# Redesigning an antibody Fv against 4-carboxymuconolactone decarboxylase

The target is 4-carboxymuconolactone decarboxylase from Pseudomonadota: MQDEQYQQGLSTRREVMGDAFVDRALAGTTPFTQPIQDHISRNAWGDVWQREGLDRKTRSLVTVAMLTALGKQHELKGHLRGALNNGATVQELQEVLLHAAVYCGIPASVDAFRTAAEVIDGA

The starting Fv, numbered sequentially along each chain: VH: QVQLQESGPGLVKPSETLSLTCTVSGGSLISDKDYLTWIRQSPGKGLEWIGHIDDDLFTFYNPSLKSRLTISIDTSKTQFSLKLSSVTAADTAIYYCVRVEKKKKRRIWGQGTMVTVSS VL: DIQMTQSPSSLSASVGDRVTITCQASQDIYNKLNWYQQKPGKAPKLLIYDATNLQTGVPSRFSGSGSGTDFTFTISSLQPEDIATYFCQHKLYNASAFGGGTKVEIK

Predicted structure:
């Protein structure tokens, strides 16, 4: 389904996560996985991410914290990069991960710090 | 033995587009945790990072050049490229392509190619 | 934008002297700073990565220290082959910048 909500969501997803990230996600889609990709673009990016109650940077920081708690390192790596592209600083990410250690557990935070250490190591 | 070689015109007229290609030999272009980078060096301004492509193919540009700059990749030719539009004399420099091998803790530099912007 | 301020811009020293070069970042860059040596007509050569780590094959007279915003590069005993220009580089995510360089000469 290629409705207006989907298209707006896809545009926002590209702005936050980057075109290469989105292209890879879409290219890897099969008939079995198509519904979850449609749902992501329409209902996360086209709905919740469109709300003005939190700005995009704040939404990215919250997303990083939740993925840290869930232990989803592949998704976390993408959202760490998305947060940095979306205006978060490395220091702000460090603070979010420290905060998560207190409320979500030290092992989850240490694992997330390992992923973040890779992300912040530049060229 | 991975090697990098810059290629492109040595002379570019003002207001035109500078276009360079870096060819990677002796290995794959994209490898886990490797970054592909452009750096330039001018006689008066030293070394300047232009931009890079990370291992997830995210592209990052020097803010001072971003509006004129495109870095792209062609995996079929094991090449990555630089396009800088609307050049001026300030863009005269030696241009280097660099492969940052993060796991091996090393950097592989091309030989550099001199680009002069002049009428 | 993270700016790198490198000092001095040039220095002269005798063989055997201790040489010190500094770089200051405008913001915390943790340990994400490299030191390079460049001889005329050649690409820069990585000497120190992540502020303190000696690159393979680099003589032990070279060292780096510091973290955060203040970084120091040291040649403990200057040798004739160390005549070069030295640069620092920050490499914190999505951006990078080099210091202005330090030309090292023998008196």
């Amino acid at each position: 389904m290629q409705d207006e909500q989907y298209q707006q969501g896809l545009s926002t997803r590209r702005e936050v996560m980057g075109d290469a990230f989105v292209d890879r996600a879409l290219a890897g889609t099969t008939p079995f996985t198509q519904p979850i990709q449609d749902h992501i673009s329409r209902n996360a990016w086209g709905d919740v991410w469109q709300r003005e109650g939190l700005d995009r940077k704040t939404r990215s920081l919250v997303t990083v914290a939740m993925l840290t708690a869930l232990g989803k390192q592949h998704e976390l790596k993408g959202h760490l990069r998305g947060a940095l592209n979306n205006g978060a600083t490395v220091q702000e990410l460090q603070e979010v991960l420290l905060h998560a250690a207190v409320y979500c557990g030290i092992p989850a935070s240490v694992d997330a710090f390992r992923t973040a250490a890779e992300v912040i190591d530049g060229a | 033995q991975v090697q990098l070689q810059e290629s492109g015109p040595g002379l570019v007229k003002p207001s035109e587009t500078l276009s360079l290609t870096c060819t990677v030999s002796g290995g794959s272009l994209i490898s886990d945790k490797d970054y592909l980078t452009w750096i330039r060096q001018s006689p008066g301004k030293g070394l300047e990072w232009i931009g890079h492509i990370d291992d997830d193919l995210f592209t990052f540009y020097n803010p001072s050049l971003k509006s004129r700059l495109t870095i792209s990749i062609d995996t079929s030719k094991t090449q990555f490229s630089l396009k800088l539009s609307s050049v001026t004399a300030a863009d005269t420099a030696i241009y280097y392509c660099v492969r940052v091998e993060k796991k091996k803790k090393r950097r592989i530099w091309g030989q550099g190619t001199m680009v002069t912007v002049s009428s | 934008d993270i700016q790198m301020t490198q000092s001095p811009s040039s220095l002269s020293a005798s063989v055997g002297d201790r040489v010190t070069i500094t770089c200051q970042a405008s913001q915390d860059i943790y340990n994400k700073l490299n030191w390079y040596q460049q001889k005329p007509g050649k690409a820069p050569k990585l000497l120190i990565y992540d502020a303190t780590n000696l690159q393979t094959g680099v003589p032990s007279r070279f060292s780096g220290s510091g973290s955060g915003t203040d970084f120091t590069f040291t040649i403990s005993s200057l040798q004739p082959e160390d005549i070069a220009t030295y640069f620092c580089q920050h490499k914190l995510y999505n951006a990078s910048a080099f210091g202005g360089g330090t030309k090292v000469e023998i008196k």

Nothing here is measured in a lab: every structure and every effect on binding is a computed prediction.

## Round 1: VL K32L

VL K32, in CDR-L1, lies against target D121 and forms a salt bridge with it. Can we order K32L without worrying about losing binding?

Result: Yes, predicted binding improves, and this design becomes the baseline. Leucine gives up the bridge but packs against both D121 and target I120. Covering that hydrophobic side chain is probably worth more than the charge pair.

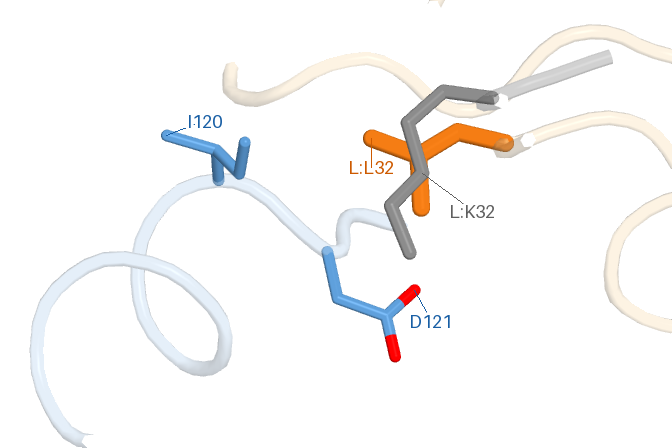
VL K32L beside target I120 and D121, with the old side chain gray, the new one orange and target residues blue. The close-ups each come from a single predicted structure, whose polar contacts are dashed; the text follows the consensus of the predictions, so the two can differ.

## Round 2: VL L32Y

VL L32 now touches target I120 and D121. What is tyrosine there likely to do to binding?

Result: Likely nothing, so leucine stays. Tyrosine keeps both contacts and adds a hydrogen bond to the target A117 backbone. The packing they share seems to be what counts.

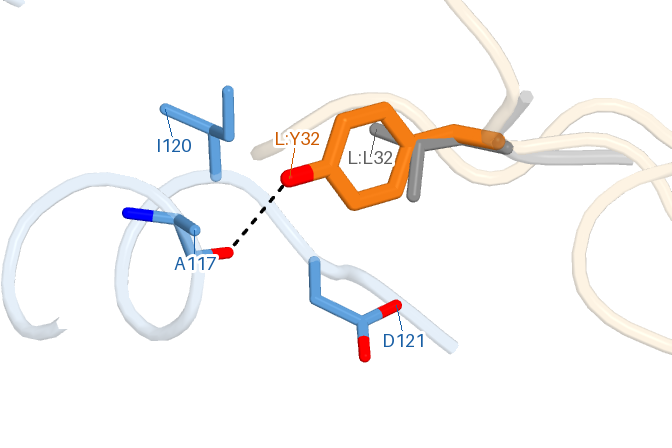
VL L32Y with target A117, I120 and D121.

## Round 3: VH D56T and VL L32I

VH D56, in CDR-H2, forms salt bridges with target R24 and R81, while VL L32 covers I120 and D121. Is this pair expected to gain affinity?

Result: No, predicted affinity falls. Threonine hydrogen-bonds to R81 but loses both bridges, and isoleucine touches only I120. Either loss could be responsible.

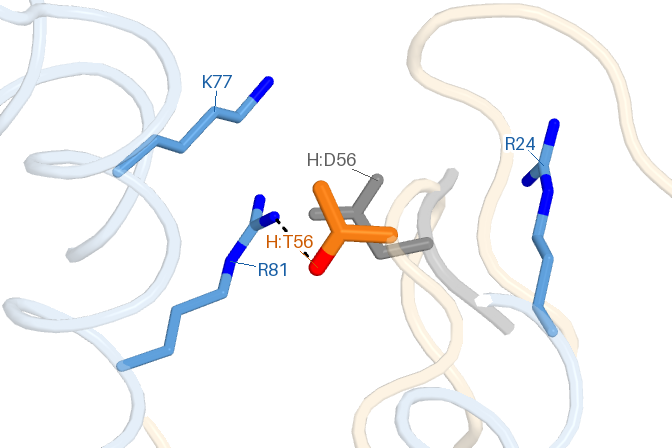
VH D56T with target R24, K77 and R81.

## Round 4: VH K33G and VL L32K

VH K33, in CDR-H1, pairs with target E118 while sitting near the like charge of K77. VL L32 rests on I120 and D121. Tighter or looser binding after both changes?

Result: Much looser, in the prediction. Glycine makes no lasting contact, and the restored lysine trades I120 for the D121 bridge. Undoing round 1 probably explains part of the drop, and losing the E118 pairing may add to it.

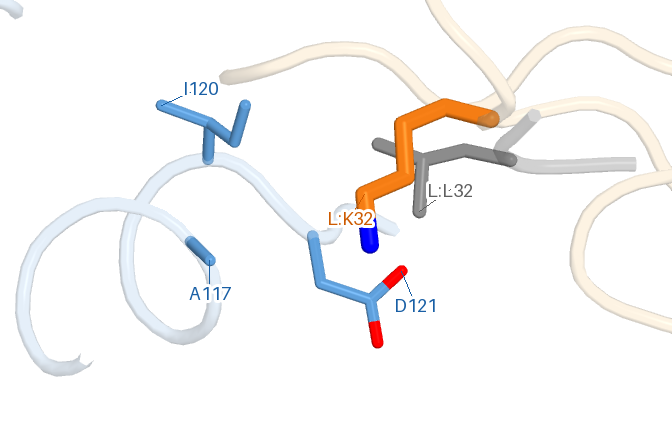
VL L32K with target A117, I120 and D121.

## Round 5: VH D55Y and VL K91N

VH D55 bridges target K77 and R81. VL K91, in CDR-L3, bridges D121 and lies along G122 and A123 at the target's C-terminal end. Does replacing both do anything to binding?

Result: Yes, it weakens predicted binding. Tyrosine hydrogen-bonds to K77, R81 and E118, and asparagine to D121. Neutral bonds may be poor substitutes for the salt bridges at one or both positions.

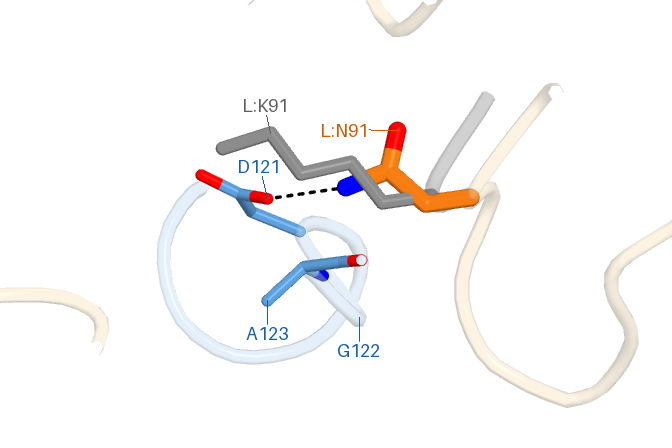
VL K91N with target D121, G122 and A123.

## Round 6: VH F58L

VH F58, in CDR-H2, nestles against target M17, G18, F21 and R81. Can we order leucine here without risking binding?

Result: No, binding likely drops. Leucine touches F21, R24 and R81 but no longer reaches M17 or G18. This lone change suggests that the patch needs the broad face of an aromatic ring.

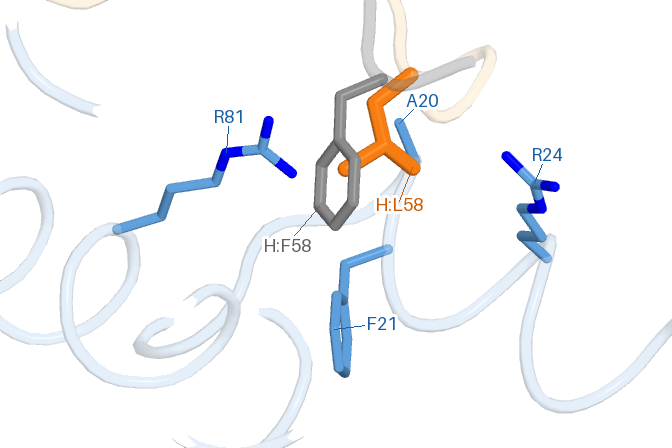
VH F58L, with the old binder laid onto the new pose, beside target A20, F21, R24 and R81.

## Round 7: VH V100E/VL Y30F

VH V100, in CDR-H3, contacts target A123, and VL Y30 contacts V90. What is this pair likely to do to binding?

Result: Likely diminish it greatly. Phenylalanine reaches V90, Q94 and I120, but glutamate only grazes G122 and A123, and VH H52 and VL Q89 lose hold of A123. An acid near the target's acidic tail is the more plausible cause, though neither change is tried alone.

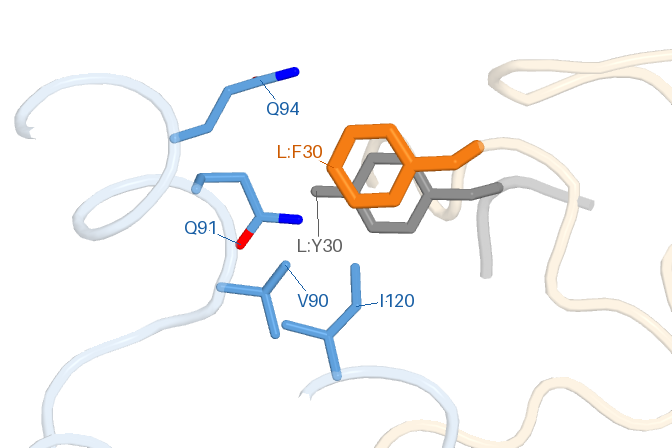
VL Y30F with target V90, Q91, Q94 and I120.

## Round 8: VH Y35R and VL L32M

VH Y35, in CDR-H1, hydrogen-bonds to the target D121 backbone and packs against G122 and A123. VL L32 covers I120 and D121. Should these changes gain affinity?

Result: No, they reduce computed affinity. Methionine keeps leucine's contacts. Arginine keeps the hydrogen bond, but loses the packing and brings a positive charge near target R81, making it the likelier culprit.

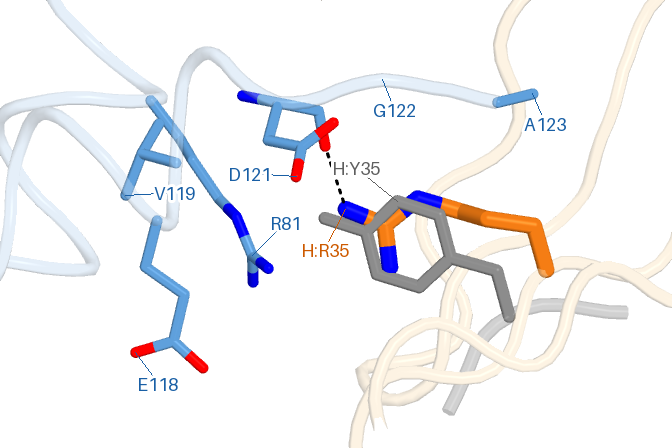
VH Y35R with target R81, E118, V119, D121, G122 and A123.

## Round 9: VH S31L/T59I

Neither VH S31, in CDR-H1, nor VH T59, in CDR-H2, is in regular contact with the target. Tighter or looser binding after S31L/T59I?

Result: Neither, really, in the prediction, and the baseline stands. The new side chains also stay clear of the target, so their added hydrophobic surface presumably has nothing to cover.

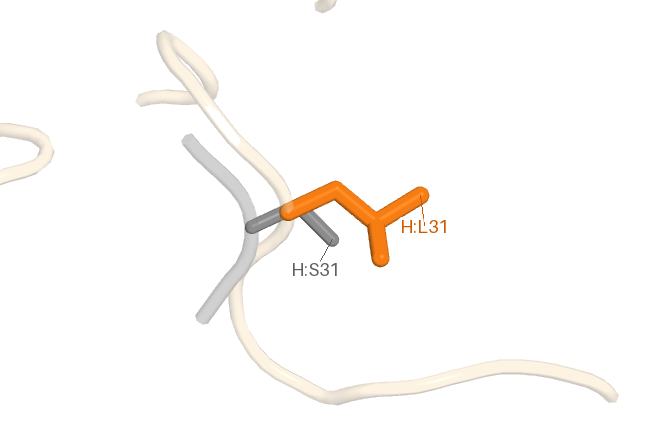
VH S31L, with no target residue close enough to draw.

## Round 10: VL L92R

VL L92, in CDR-L3, leans on target I120. Does arginine there do anything to binding?

Result: Yes, predicted binding weakens sharply. The complex can no longer be modelled reliably, so there are no new contacts to interpret. A long, charged side chain probably fits badly beside hydrophobic I120.

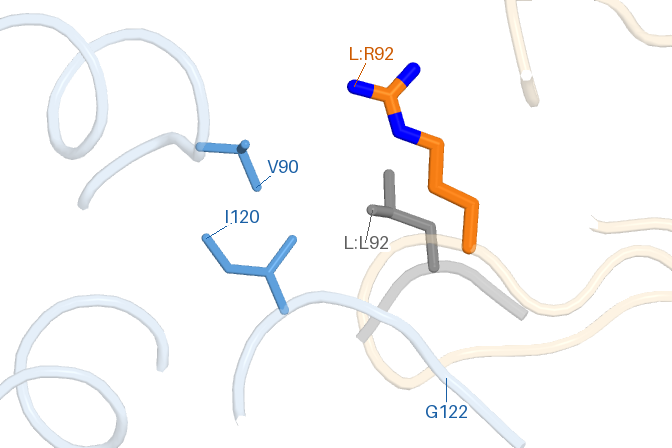
VL L92R with target V90, I120 and G122.

## Round 11: VH D55Q and VL K91N

The baseline still has VH D55 bridging target K77 and R81, and VL K91 bridging D121. Can we safely order this pair?

Result: No, binding is expected to drop. Glutamine hardly reaches K77 or R81, and asparagine offers hydrogen bonds to D121 and G122. K91N is shared with round 5, which casts suspicion on it, although D55 changes both times too.

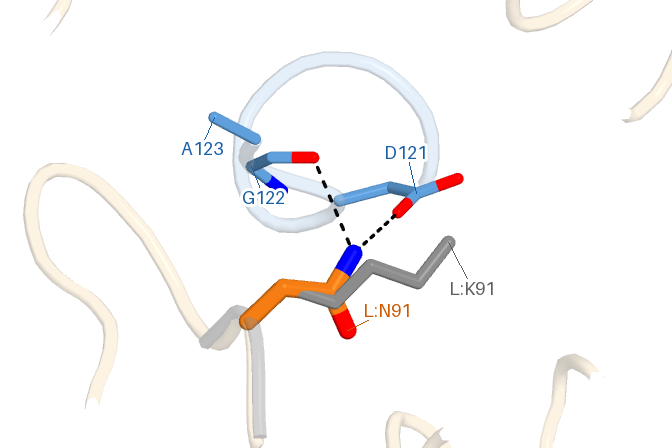
VL K91N with target D121, G122 and A123.

## Round 12: VH D55P and VL Q89T

VH D55 pairs with target K77 and R81, and VL Q89, in CDR-L3, hydrogen-bonds to the A123 backbone. What are these changes likely to do to binding?

Result: Likely nothing, and the baseline stays. Neither new residue holds a contact with the target. The D55 bridges therefore look dispensable, which points further toward K91N in rounds 5 and 11.

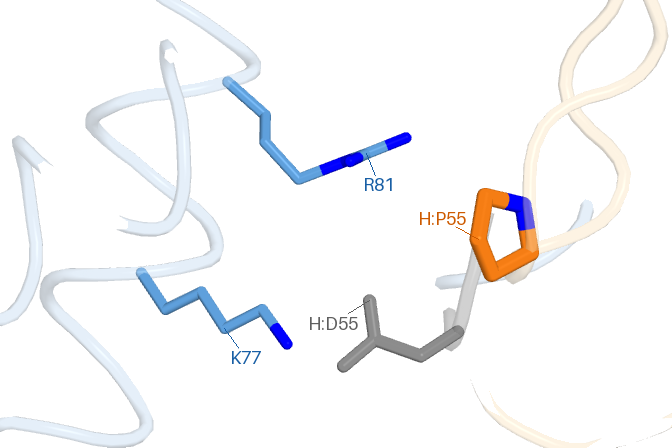
VH D55P with target K77 and R81.

## Round 13: VH L57R and VL Y93V

VH L57, in CDR-H2, touches target R24. VL Y93, in CDR-L3, spans R81, L84, V119 and I120 and hydrogen-bonds to N85. Is this pair expected to gain affinity?

Result: Yes, predicted affinity improves, and both changes join the baseline. Arginine packs against A20, despite the like charge of R24 nearby. Valine keeps V119, I120 and a backbone hydrogen bond to I120, and adds G122. VH F60 now contacts R81 and L84, perhaps using room the tyrosine leaves, while VH D55 loses its bridges. The credit cannot be divided between the two changes.

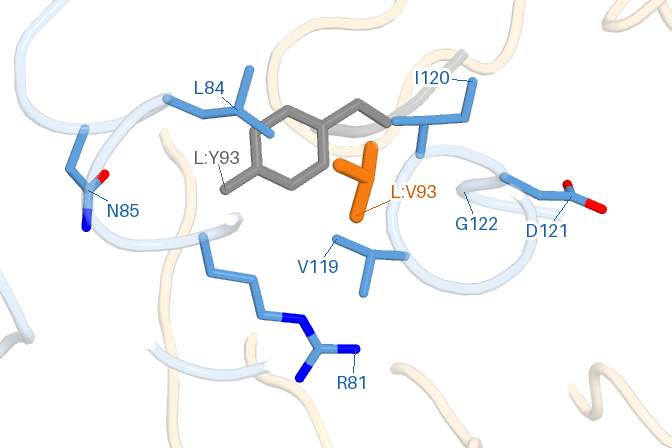
VL Y93V with target R81, L84, N85, V119, I120, D121 and G122.

## Round 14: VH Y35L and VL I29V

VH Y35 now bonds to the target D121 backbone and touches G122. VL I29, in CDR-L1, has no stable target contact. Tighter or looser binding?

Result: Tighter, as modelled, and both changes are carried forward. Leucine drops the hydrogen bond but packs against G122 and A123, while valine stays off the target. Elsewhere, VH R57 gains a backbone hydrogen bond with F21, VH K102 bridges E118, and VL L92 meets V90. Together with round 8, this suggests that VH 35 favors uncharged packing, though I29V may help indirectly.

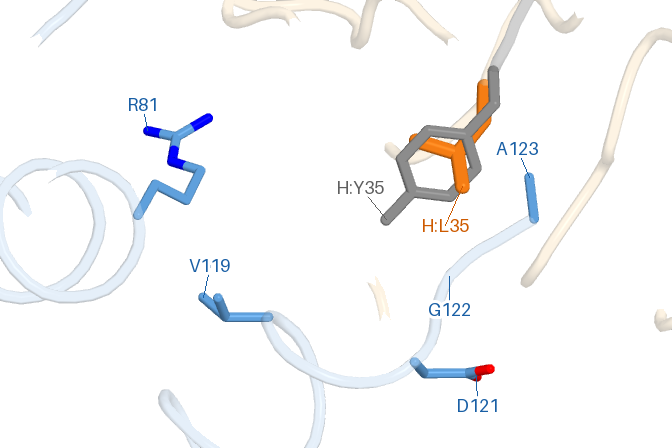
VH Y35L with target R81, V119, D121, G122 and A123.

## Round 15: VH D56T and VL L32M

VH D56 now lies against target F21 and bridges R81, and VL L32 still covers I120 and D121. Does this pair do anything to binding?

Result: Yes, it weakens computed binding. Threonine keeps F21 but has only a hydrogen bond to R81, while methionine preserves leucine's contacts. As in round 3, the lost acid is a plausible cause, but both designs that carry methionine also fare worse.

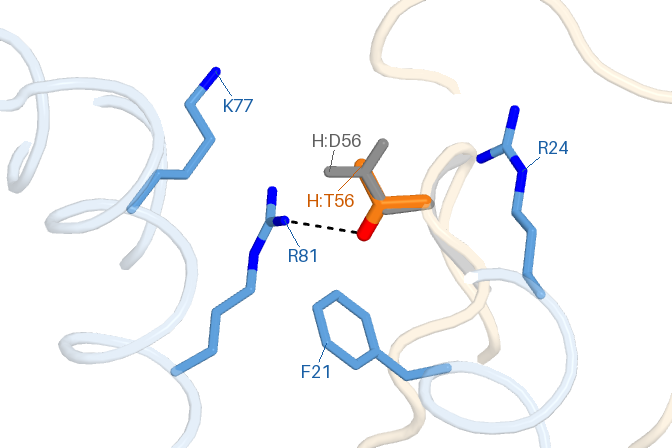
VH D56T with target F21, R24, K77 and R81.

## Round 16: VH R107K and VL L92I

VH R107, in CDR-H3, hydrogen-bonds to the target A123 backbone, and VL L92 touches V90. Can we order these without worrying about binding?

Result: Yes, predicted binding holds steady, and the baseline is unchanged. Lysine keeps the hydrogen bond, and isoleucine brushes V90 and I120. Both preserve the original chemistry, which probably explains the tolerance.

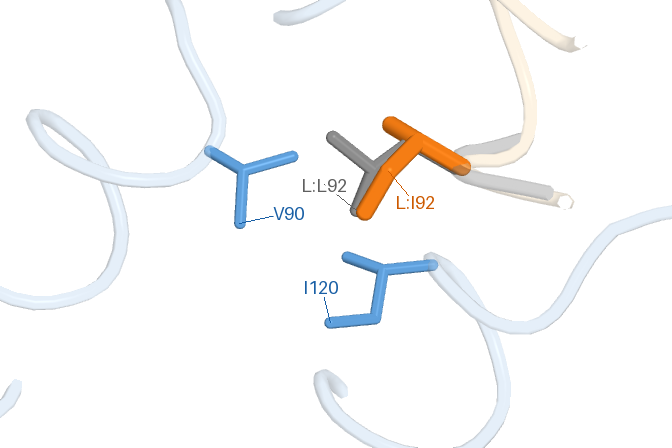
VL L92I with target V90 and I120.

## What this target wants from a binder

The best design comes from round 14. It carries VH Y35L/L57R and VL I29V/K32L/Y93V, and its confidently modelled interface is predicted to bind far better than the start.

Its sequence: VH: QVQLQESGPGLVKPSETLSLTCTVSGGSLISDKDLLTWIRQSPGKGLEWIGHIDDDRFTFYNPSLKSRLTISIDTSKTQFSLKLSSVTAADTAIYYCVRVEKKKKRRIWGQGTMVTVSS VL: DIQMTQSPSSLSASVGDRVTITCQASQDVYNLLNWYQQKPGKAPKLLIYDATNLQTGVPSRFSGSGSGTDFTFTISSLQPEDIATYFCQHKLVNASAFGGGTKVEIK

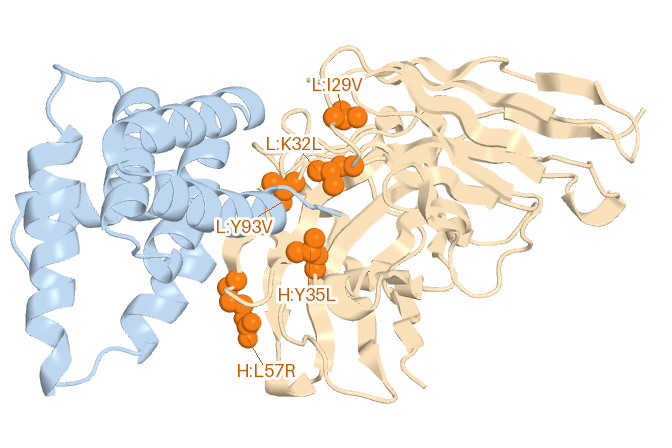
The whole final complex, with the target pale blue, the binder pale orange and side chains that differ from the start as orange spheres.

Around target V90 and the C-terminal stretch from V119 to A123, the predictions favor uncharged packing: leucine or tyrosine at VL 32, leucine or isoleucine at VL 92 and, on evidence from paired changes, leucine at VH 35 and valine at VL 93 and VH 100.

On the neighboring helices, they favor phenylalanine at VH 58 against target M17, F21 and R81, with VH F60 covering R81 and L84 and VH R57 lying against A20. The charges that appear worth keeping are VH D56 facing R81, VL K91 facing D121 and, less certainly, VH K33 near E118. The salt bridges of VH D55 seem optional.

The predictions argue against lysine at VL 32, arginine at VL 92, leucine at VH 58 and, more tentatively, arginine at VH 35 or glutamate at VH 100. They show no benefit from adding hydrophobic side chains that never reach the target.